Q: What is the target?

A: It is a DNA replication complex GINS family protein from Nitrososphaerota, possibly just one domain of it.

Q: The target's sequence is: MALLDELIESVLNERMEELKLEYLNTMSRIIFTRDVQNLTIGGQVIDNVKKGDVMYVKRWIGETLVNLNLAEWVDKGINMQQLLQIEWRERNNLQDLQPIPRYFYIESLWMVKKTKDDRAAEKVRDIMKLRMAKIVQHATKGMKSDMVKKLTPEEEILYNYVMSFSSSWERLTFLYEGNKI

The starting design, a helical minibinder of 69 residues, is: SSALERVRKAIAKANKEHARLMEPLGRKLEKARKEGDEEAAQEVLDLMKKAEQVFMKRVKRELKKAANS

Predicted complex (target, then binder):
């Protein structure tokens, strides 16, 4: 395998793991399905909680409680109807990125994995491709601050790499334009 | 109730050790931000993120052990 491909994949994997940790530390709502008393997880104190109570917790704590059958998610995440709406907005705005949730790709992949829905997987891929085309185009033209705010963290990685390669490419071809030769 | 008790015991040590690790990092982060040292603040944030990942993995492992006993 090419050494460059290995280095790129290593950097991407490290950044993806950091993003997953960031996501797992965001706050989300759970609803308790059982009474819980005197439980502390990572600084989260869960005491005198009754069945039906709603609490904001870090997502990894919520995942733990859900897996223990003590709670359920209130916030169900991205569904197919939302994917269709996002795709529509991206298709109808040929030049500009549309706002999407910061953790769109993480939540969408979790939904696809949970539902095993090939249609949803296809829509996530379609949205990614539509946005990627716009990102690449803007990265070659230079940085626009309002566009950068619309990127997900995964897309920031793509944007920065394309911008960096584009800049390096332009410097190489500059030798033959008469300004330096 | 008995299951919940096993969960409390399984993670109690991990909770205490995590708090002991995170407390000095929190103080270093606060100091770095007060001094406007964004580079130092980012280093502390990176350490805190790594510590949280280790803690999450440890909690999941301890809960799996408790469920199997």
């Amino acid at each position: 395998m090419a050494l460059l491909d290995e280095l790129i994949e290593s950097v991407l994997n490290e950044r993806m793991e950091e993003l997953k940790l960031e996501y797992l530390n965001t706050m989300s709502r759970i609803i308790f399905t059982r009474d819980v008393q005197n439980l502390t997880i990572g600084g989260q104190v869960i005491d005198n909680v009754k069945k039906g109570d709603v609490m904001y917790v870090k997502r990894w704590i919520g995942e733990t409680l859900v897996n223990l059958n003590l709670a359920e998610w209130v916030d169900k995440g991205i569904n197919m109807q939302q994917l269709l709406q996002i795709e529509w907005r991206e298709r109808n705005n040929l030049q500009d990125l549309q706002p999407i949730p910061r953790y769109f790709y993480i939540e969408s992949l979790w939904m696809v994995k949970k539902t095993k829905d090939d249609r949803a997987a296809e829509k996530v891929r379609d949205i990614m491709k539509l946005r990627m085309a716009k990102i690449v185009q803007h990265a070659t033209k230079g940085m626009k601050s309002d566009m950068v705010k619309k990127l997900t963290p995964e897309e920031e990685i793509l944007y920065n790499y394309v911008m960096s390669f584009s800049s390096s490419w332009e410097r190489l071809t500059f030798l033959y334009e008469g300004n330096k030769i | 109730s008995s299951a919940l008790e096993r969960v409390r015991k399984a993670i109690a040590k991990a909770n205490k050790e995590h708090a002991r690790l995170m407390e000095p990092l929190g103080r270093k982060l606060e100091k770095a931000r007060k001094e406007g040292d964004e580079e130092a603040a980012q280093e502390v944030l990176d350490l805190m993120k790594k510590a949280e990942q280790v803690f999450m993995k440890r909690v999941k492992r301890e809960l799996k052990k408790a469920a199997n006993s």

Where do they meet?

A: The target offers a largely hydrophobic helical surface, including Leu21, Leu24, Trp60 and Leu68, along with Lys58 and a stretch of loop and strand from Arg34 to Gly43. The binder's first helix follows that stretch, while its second lies against Leu21 and Trp60. All structures and outcomes here come from computational prediction, not measurement.

Q: What does the binder swap Ala3Tyr do?

A: It is expected to enhance affinity greatly. Ala3 has no lasting contact, whereas tyrosine reaches far enough to hydrogen bond with the target's Leu68 backbone. The binder's Leu4 also gains contact with target Leu70, though its Met56 leaves target Leu21. The new bond probably anchors this end of the helix. This variant becomes the baseline.

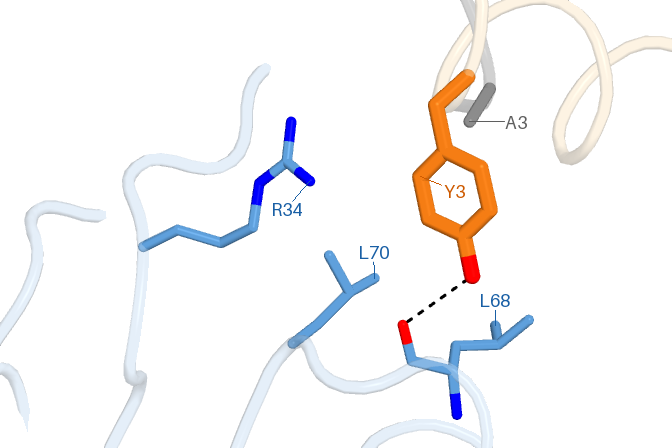
Ala3Tyr near target Arg34, Leu68 and Leu70, with the old side chain gray, the new one orange and target residues blue. Here and below, any dashes link polar atoms that lie close in one sampled model; the description keeps to bonds found in a majority of the models.

Q: And Val7Ile/His18Tyr?

A: The predicted effect is positive, so both swaps stay. Ile7 rests on the target's Leu68 as valine does, with one more carbon. His18 only grazes target Gly42, but Tyr18 covers Gly42 and Gly43. Glycines leave the backbone exposed, which may suit a broad ring, although either swap could supply the gain.

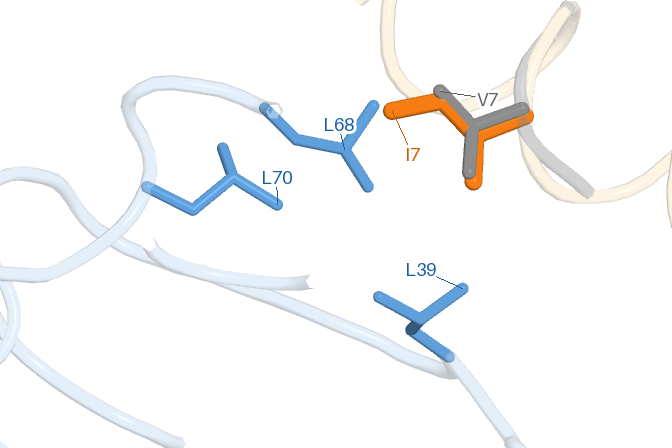
Val7Ile beside target Leu39, Leu68 and Leu70.

Q: What about Glu52Arg/Met56Leu?

A: This pair is predicted to destabilize the complex severely, and no reliable binding arrangement emerges. In the baseline, Glu52 forms a salt bridge with the target's Lys58 and a hydrogen bond with its Trp60, while Met56 lies on target Leu24 and Trp60. Arginine would put like charges together, a plausible cause, but branched leucine may also fit poorly.

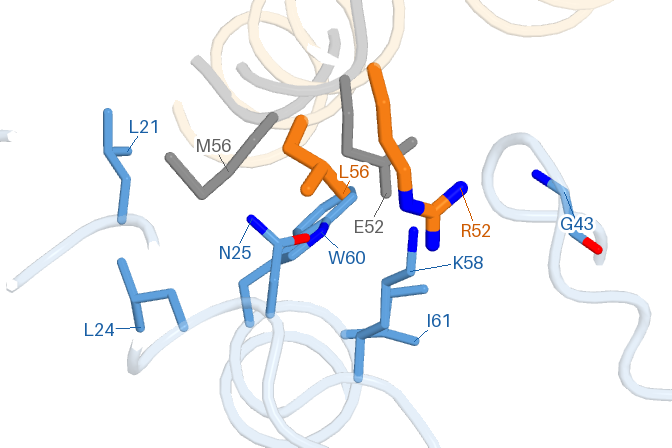
Glu52Arg/Met56Leu laid onto the baseline's pose, near target Leu24, Lys58 and Trp60.

Q: How does Tyr18Ala/Glu52Asp/Gln53Ser fare?

A: It is expected to reduce affinity sharply, leaving the binder's placement uncertain. All three side chains shrink. Alanine cannot cover the target's glycines, aspartate may fall short of its Lys58, and serine may miss its Leu21, which Gln53 touches. Their shares of the loss cannot be separated.

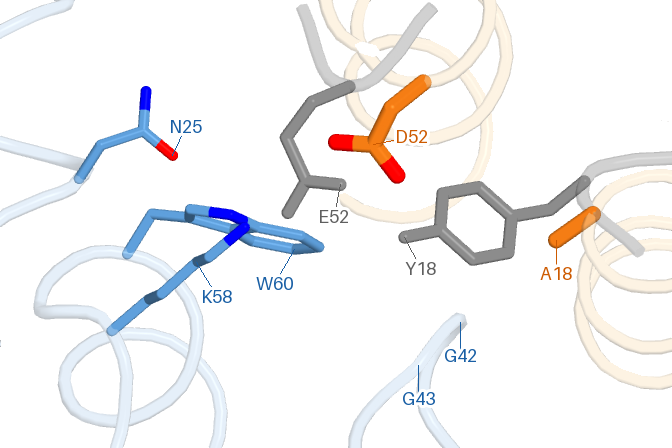
Tyr18Ala and Glu52Asp superimposed on the baseline's pose, with target Gly42, Gly43, Lys58 and Trp60.

Q: What happens with Leu4Tyr/Phe55Leu/Lys60Gln?

A: The predicted effect is strongly negative, with no dependable model of the complex. In the baseline, Leu4 touches the target's Val36 and Leu70, and Phe55 spans its Ile41, Gly42 and Trp60. Tyrosine might crowd the first spot and leucine underfill the second. The binder's Lys60 has no steady contact to lose.

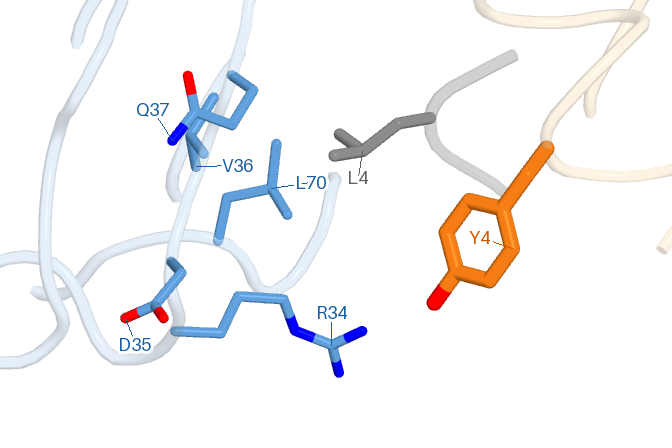
Leu4Tyr overlaid on the baseline's pose, near target Val36 and Leu70.

Q: And Arg8Ala/Asn15Gln/Glu52Asp?

A: Affinity is expected to fall steeply, and the binder finds no convincing position. Arg8 normally hydrogen bonds to the target backbone at Gln37 and Asn38, and Asn15 does so at Thr40 and Gly42. Such bonds need precise reach, which alanine lacks and glutamine may overshoot. Shortening Glu52 could also strain the salt bridge.

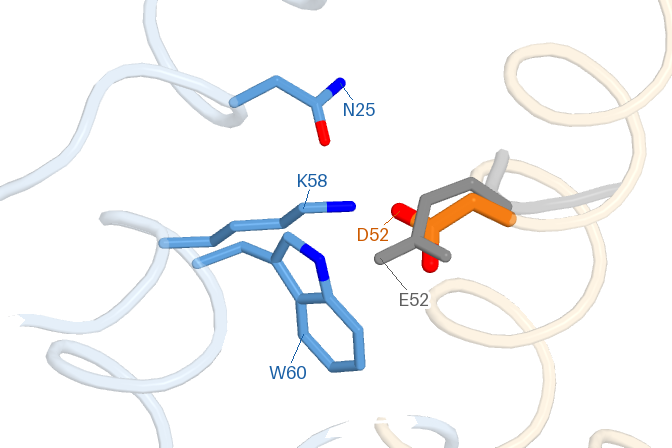
Glu52Asp placed in the baseline's pose, with target Asn25, Lys58 and Trp60.

Q: What does Glu35Asp/Gln53Asp/Met56Arg do?

A: It is predicted to stabilize the complex and becomes the baseline. Position 35 stays out of contact, Asp53 still touches the target's Leu21, and Arg56 takes over methionine's place on target Leu24 and Trp60. The binder's Glu52 now packs against that tryptophan too. Arginine can pair favorably with an aromatic ring, but no single swap can be credited.

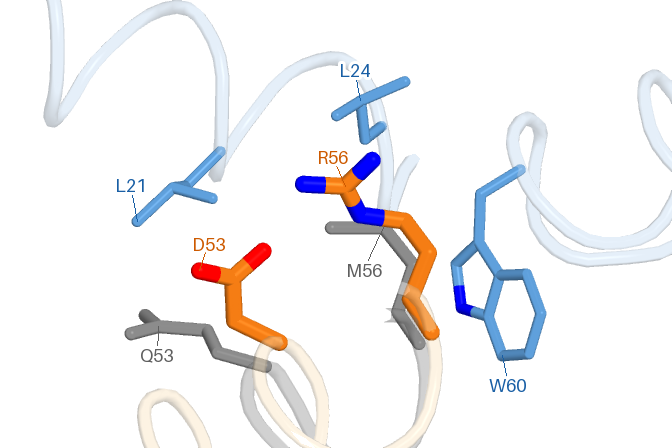
Gln53Asp and Met56Arg beside target Leu21, Leu24 and Trp60.

Q: What about Tyr18Phe alone?

A: The predicted effect is negative. The ring keeps the target's Gly42 but loses Gly43, and the binder's Val59 comes off target Trp60, although its Tyr3 picks up target Arg34. Only a hydroxyl is removed, so that group seems to help seat the ring along the glycines.

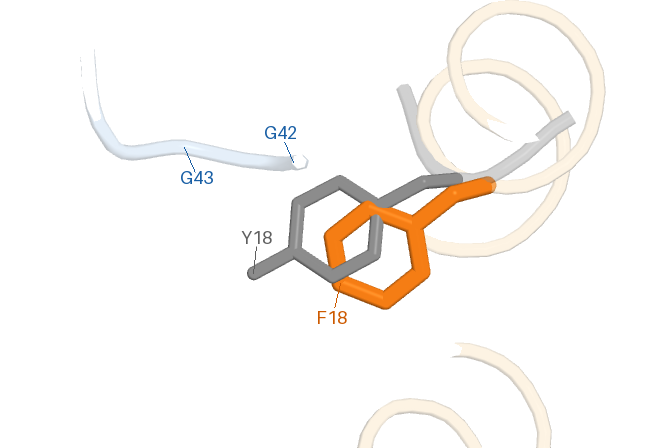
Tyr18Phe next to target Gly42 and Gly43.

Q: And Leu63Ile?

A: This swap is expected to reduce affinity. Both side chains touch the target's Leu68, so the contacts do not explain the loss. Isoleucine branches nearer the backbone and may suit the helix less well.

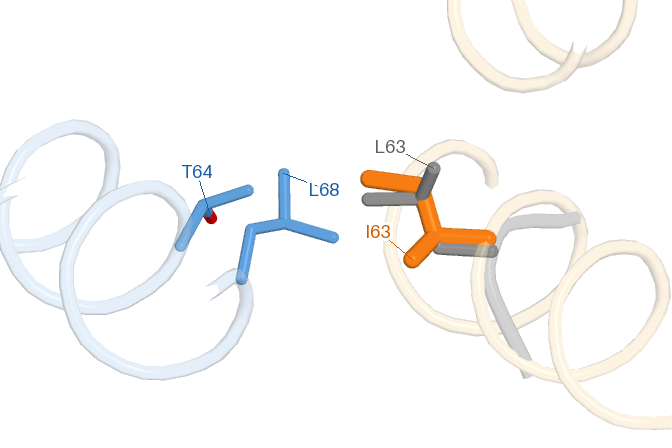
Leu63Ile near target Thr64 and Leu68.

Q: How does Ile11Trp/Phe55His do?

A: It is predicted to destabilize the complex greatly, with no trustworthy fit. Both original residues press on the target's Ile41. Tryptophan may be too bulky there, and histidine brings a smaller, polar ring to a hydrophobic patch.

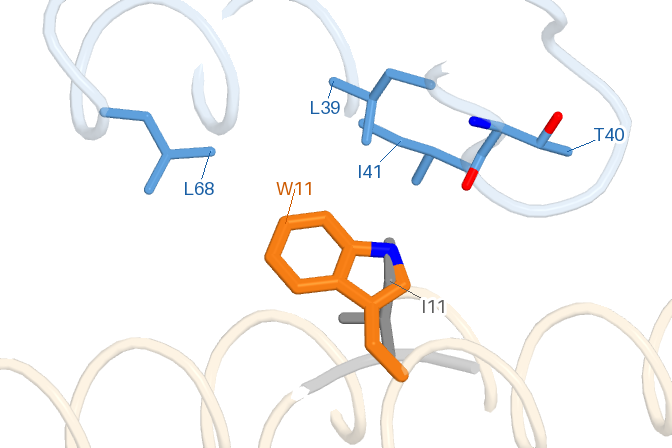
Ile11Trp laid onto the baseline's pose, with target Leu39, Ile41 and Leu68.

Q: What comes of Tyr3Leu/Asn15Ser?

A: The predicted effect is strongly negative. Leu3 loses tyrosine's hold on the target's Leu68 and Leu70, and the binder's Leu4 also leaves Leu70. Ser15 bonds to the target backbone at Thr40 but no longer at Gly42. The binder's Tyr18 gains a bond to Gly42, apparently too little to offset two weakened anchors.

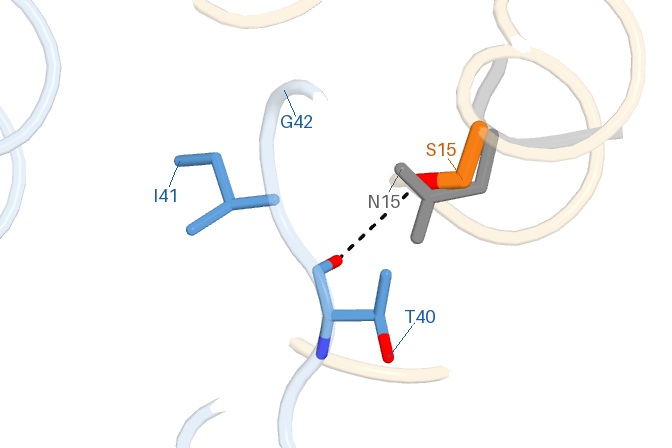
Asn15Ser beside target Thr40, Ile41 and Gly42.

Q: And Lys49Leu/Lys60His?

A: These swaps are expected to enhance affinity, and both join the baseline. Neither lysine has a steady contact in the preceding design. Leu49 now packs against the target's Leu21 and Asn25, His60 hydrogen bonds to its Thr64, and the binder's Tyr18 adds a bond to the target's Gly43 backbone. Shorter, less flexible side chains may settle more readily here, though either could be responsible.

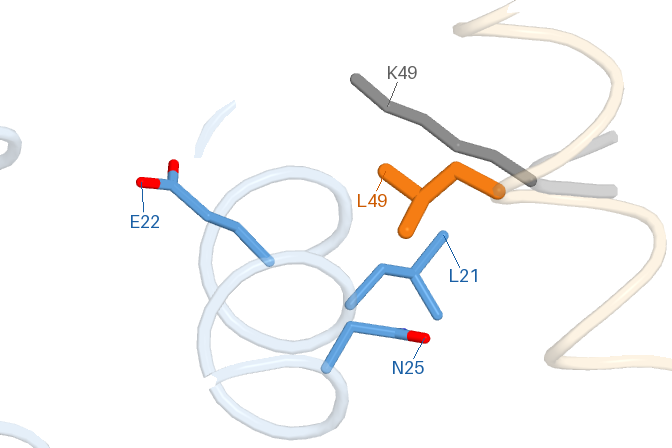
Lys49Leu near target Leu21, Glu22 and Asn25.

Q: What does Arg8Pro/Leu63Ile do?

A: It is predicted to destabilize the complex. Pro8 touches the target's Asn38 and Leu39 but cannot donate arginine's hydrogen bonds, and may distort the helix. The binder's Tyr3 and Tyr18 lose their backbone bonds too, despite some new packing. Ile63 still meets target Leu68, but is unfavorable alone, so proline's share is unclear.

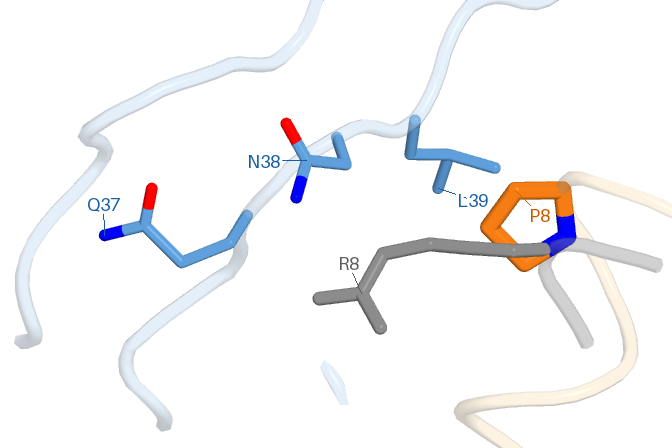
Arg8Pro beside target Gln37, Asn38 and Leu39.

Q: What about Ile7Gln/His60Tyr?

A: Affinity is expected to drop substantially. Gln7 still touches the target's Leu68, but sets a polar amide against a hydrophobic side chain. Tyr60 gives up the bond to target Thr64 and only brushes the surface. The binder's Tyr3 and Tyr18 again lose their backbone bonds, suggesting a wider disturbance.

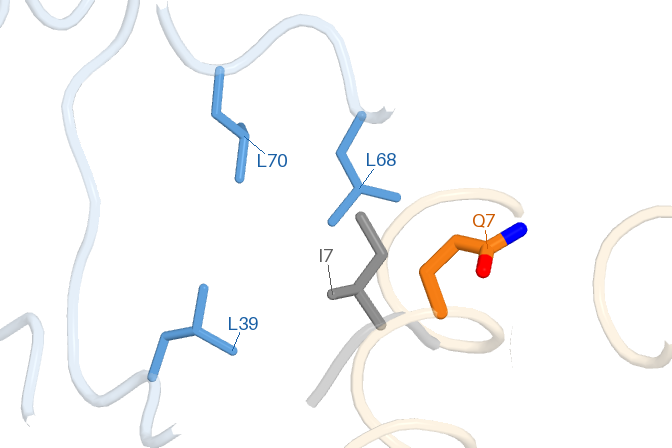
Ile7Gln near target Leu39, Leu68 and Leu70.

Q: And Tyr18Phe/Asp53Tyr?

A: The predicted effect is strongly negative. Phe18 keeps the target's Gly42 but loses both packing and hydrogen bonding at Gly43. Tyr53 touches target Leu24 as well as Leu21, yet this does not rescue the variant. Whether it adds harm of its own is unclear.

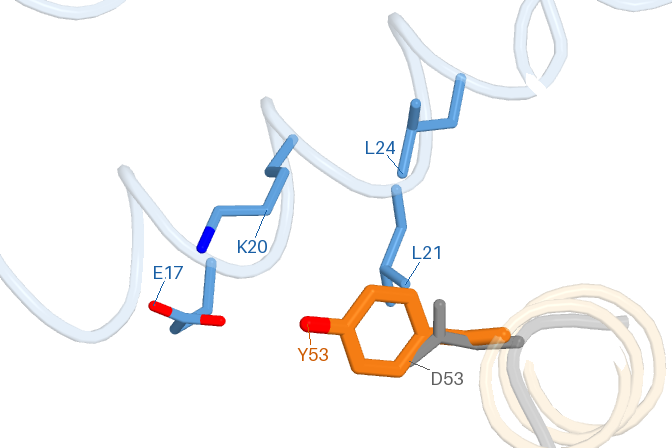
Asp53Tyr with target Glu17, Lys20, Leu21 and Leu24.

Q: How does Arg8Glu/Asn15Asp/Phe55Asp fare?

A: It is predicted to destabilize the complex severely, and no credible arrangement remains. Carboxylates cannot replace Arg8 and Asn15 as hydrogen bond donors to the target backbone. Asp55 would also put a charge where phenylalanine covers the target's Ile41 and Trp60, which is probably costly.

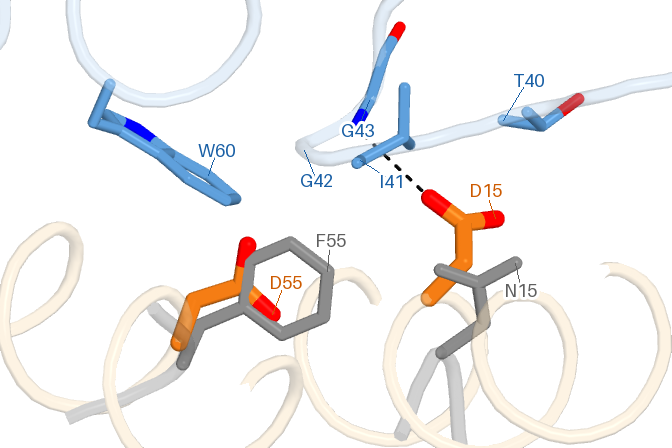
Asn15Asp and Phe55Asp near target Thr40, Ile41, Gly42 and Trp60.

Q: What about Leu4Val/Val59Gln?

A: This pair is expected to reduce affinity greatly, leaving the binding position unresolved. Leu4 rests on the target's Leu70 and Val59 on its Trp60. Valine may be too short for the first contact, and glutamine too long and polar for the second.

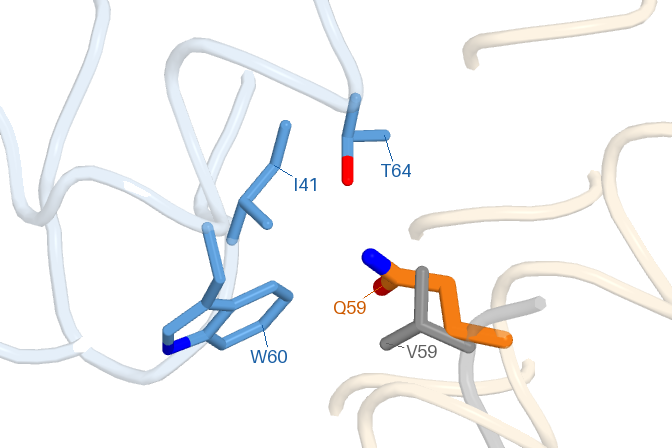
Val59Gln near target Ile41, Trp60 and Thr64.

Q: Which design is best overall?

A: It is the baseline carrying Ala3Tyr/Val7Ile/His18Tyr/Glu35Asp/Lys49Leu/Gln53Asp/Met56Arg/Lys60His. Its interface is modelled with confidence, and its predicted binding is far better than the starting design's.

Its sequence is: SSYLERIRKAIAKANKEYARLMEPLGRKLEKARKDGDEEAAQEVLDLMLKAEDVFRKRVHRELKKAANS

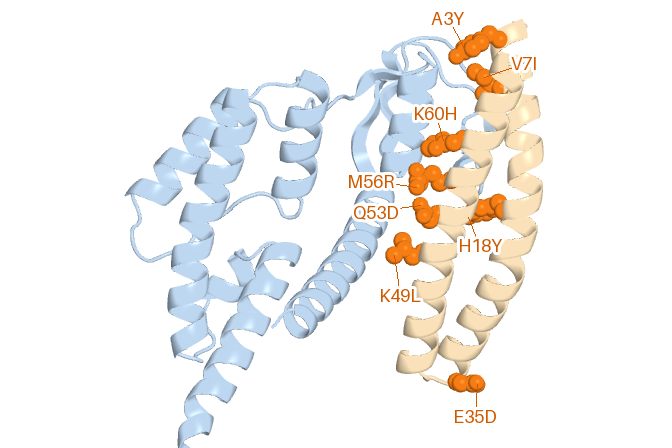
The final complex, with the target pale blue, the binder pale orange and side chains that differ from the start as orange spheres.

Q: What does this target want from a binder?

A: On the first helix, the predictions favor hydrogen bond donors facing the target's exposed backbone: Tyr3 to Leu68, Arg8 to Gln37 and Asn38, Asn15 to Thr40 and Gly42, and Tyr18 to Gly43. Between them, the binder's aliphatic Leu4, Ile7 and Ile11 cover target Leu70, Leu68 and Ile41.

On the second helix, they favor surrounding the target's Trp60 with aromatic Phe55, compact Val59, long Arg56 and acidic Glu52, which also pairs with target Lys58. The binder's Leu49 and Asp53 meet target Leu21, its His60 bonds to Thr64, and its Leu63 rests on Leu68.

The predictions disfavor removing the backbone-binding donors, shortening or reversing the charge of Glu52, and putting polar or oversized groups into the hydrophobic center. Most of this rests on combined swaps; the direct evidence favors tyrosine over alanine at binder position 3, tyrosine over phenylalanine at 18, and leucine over isoleucine at 63.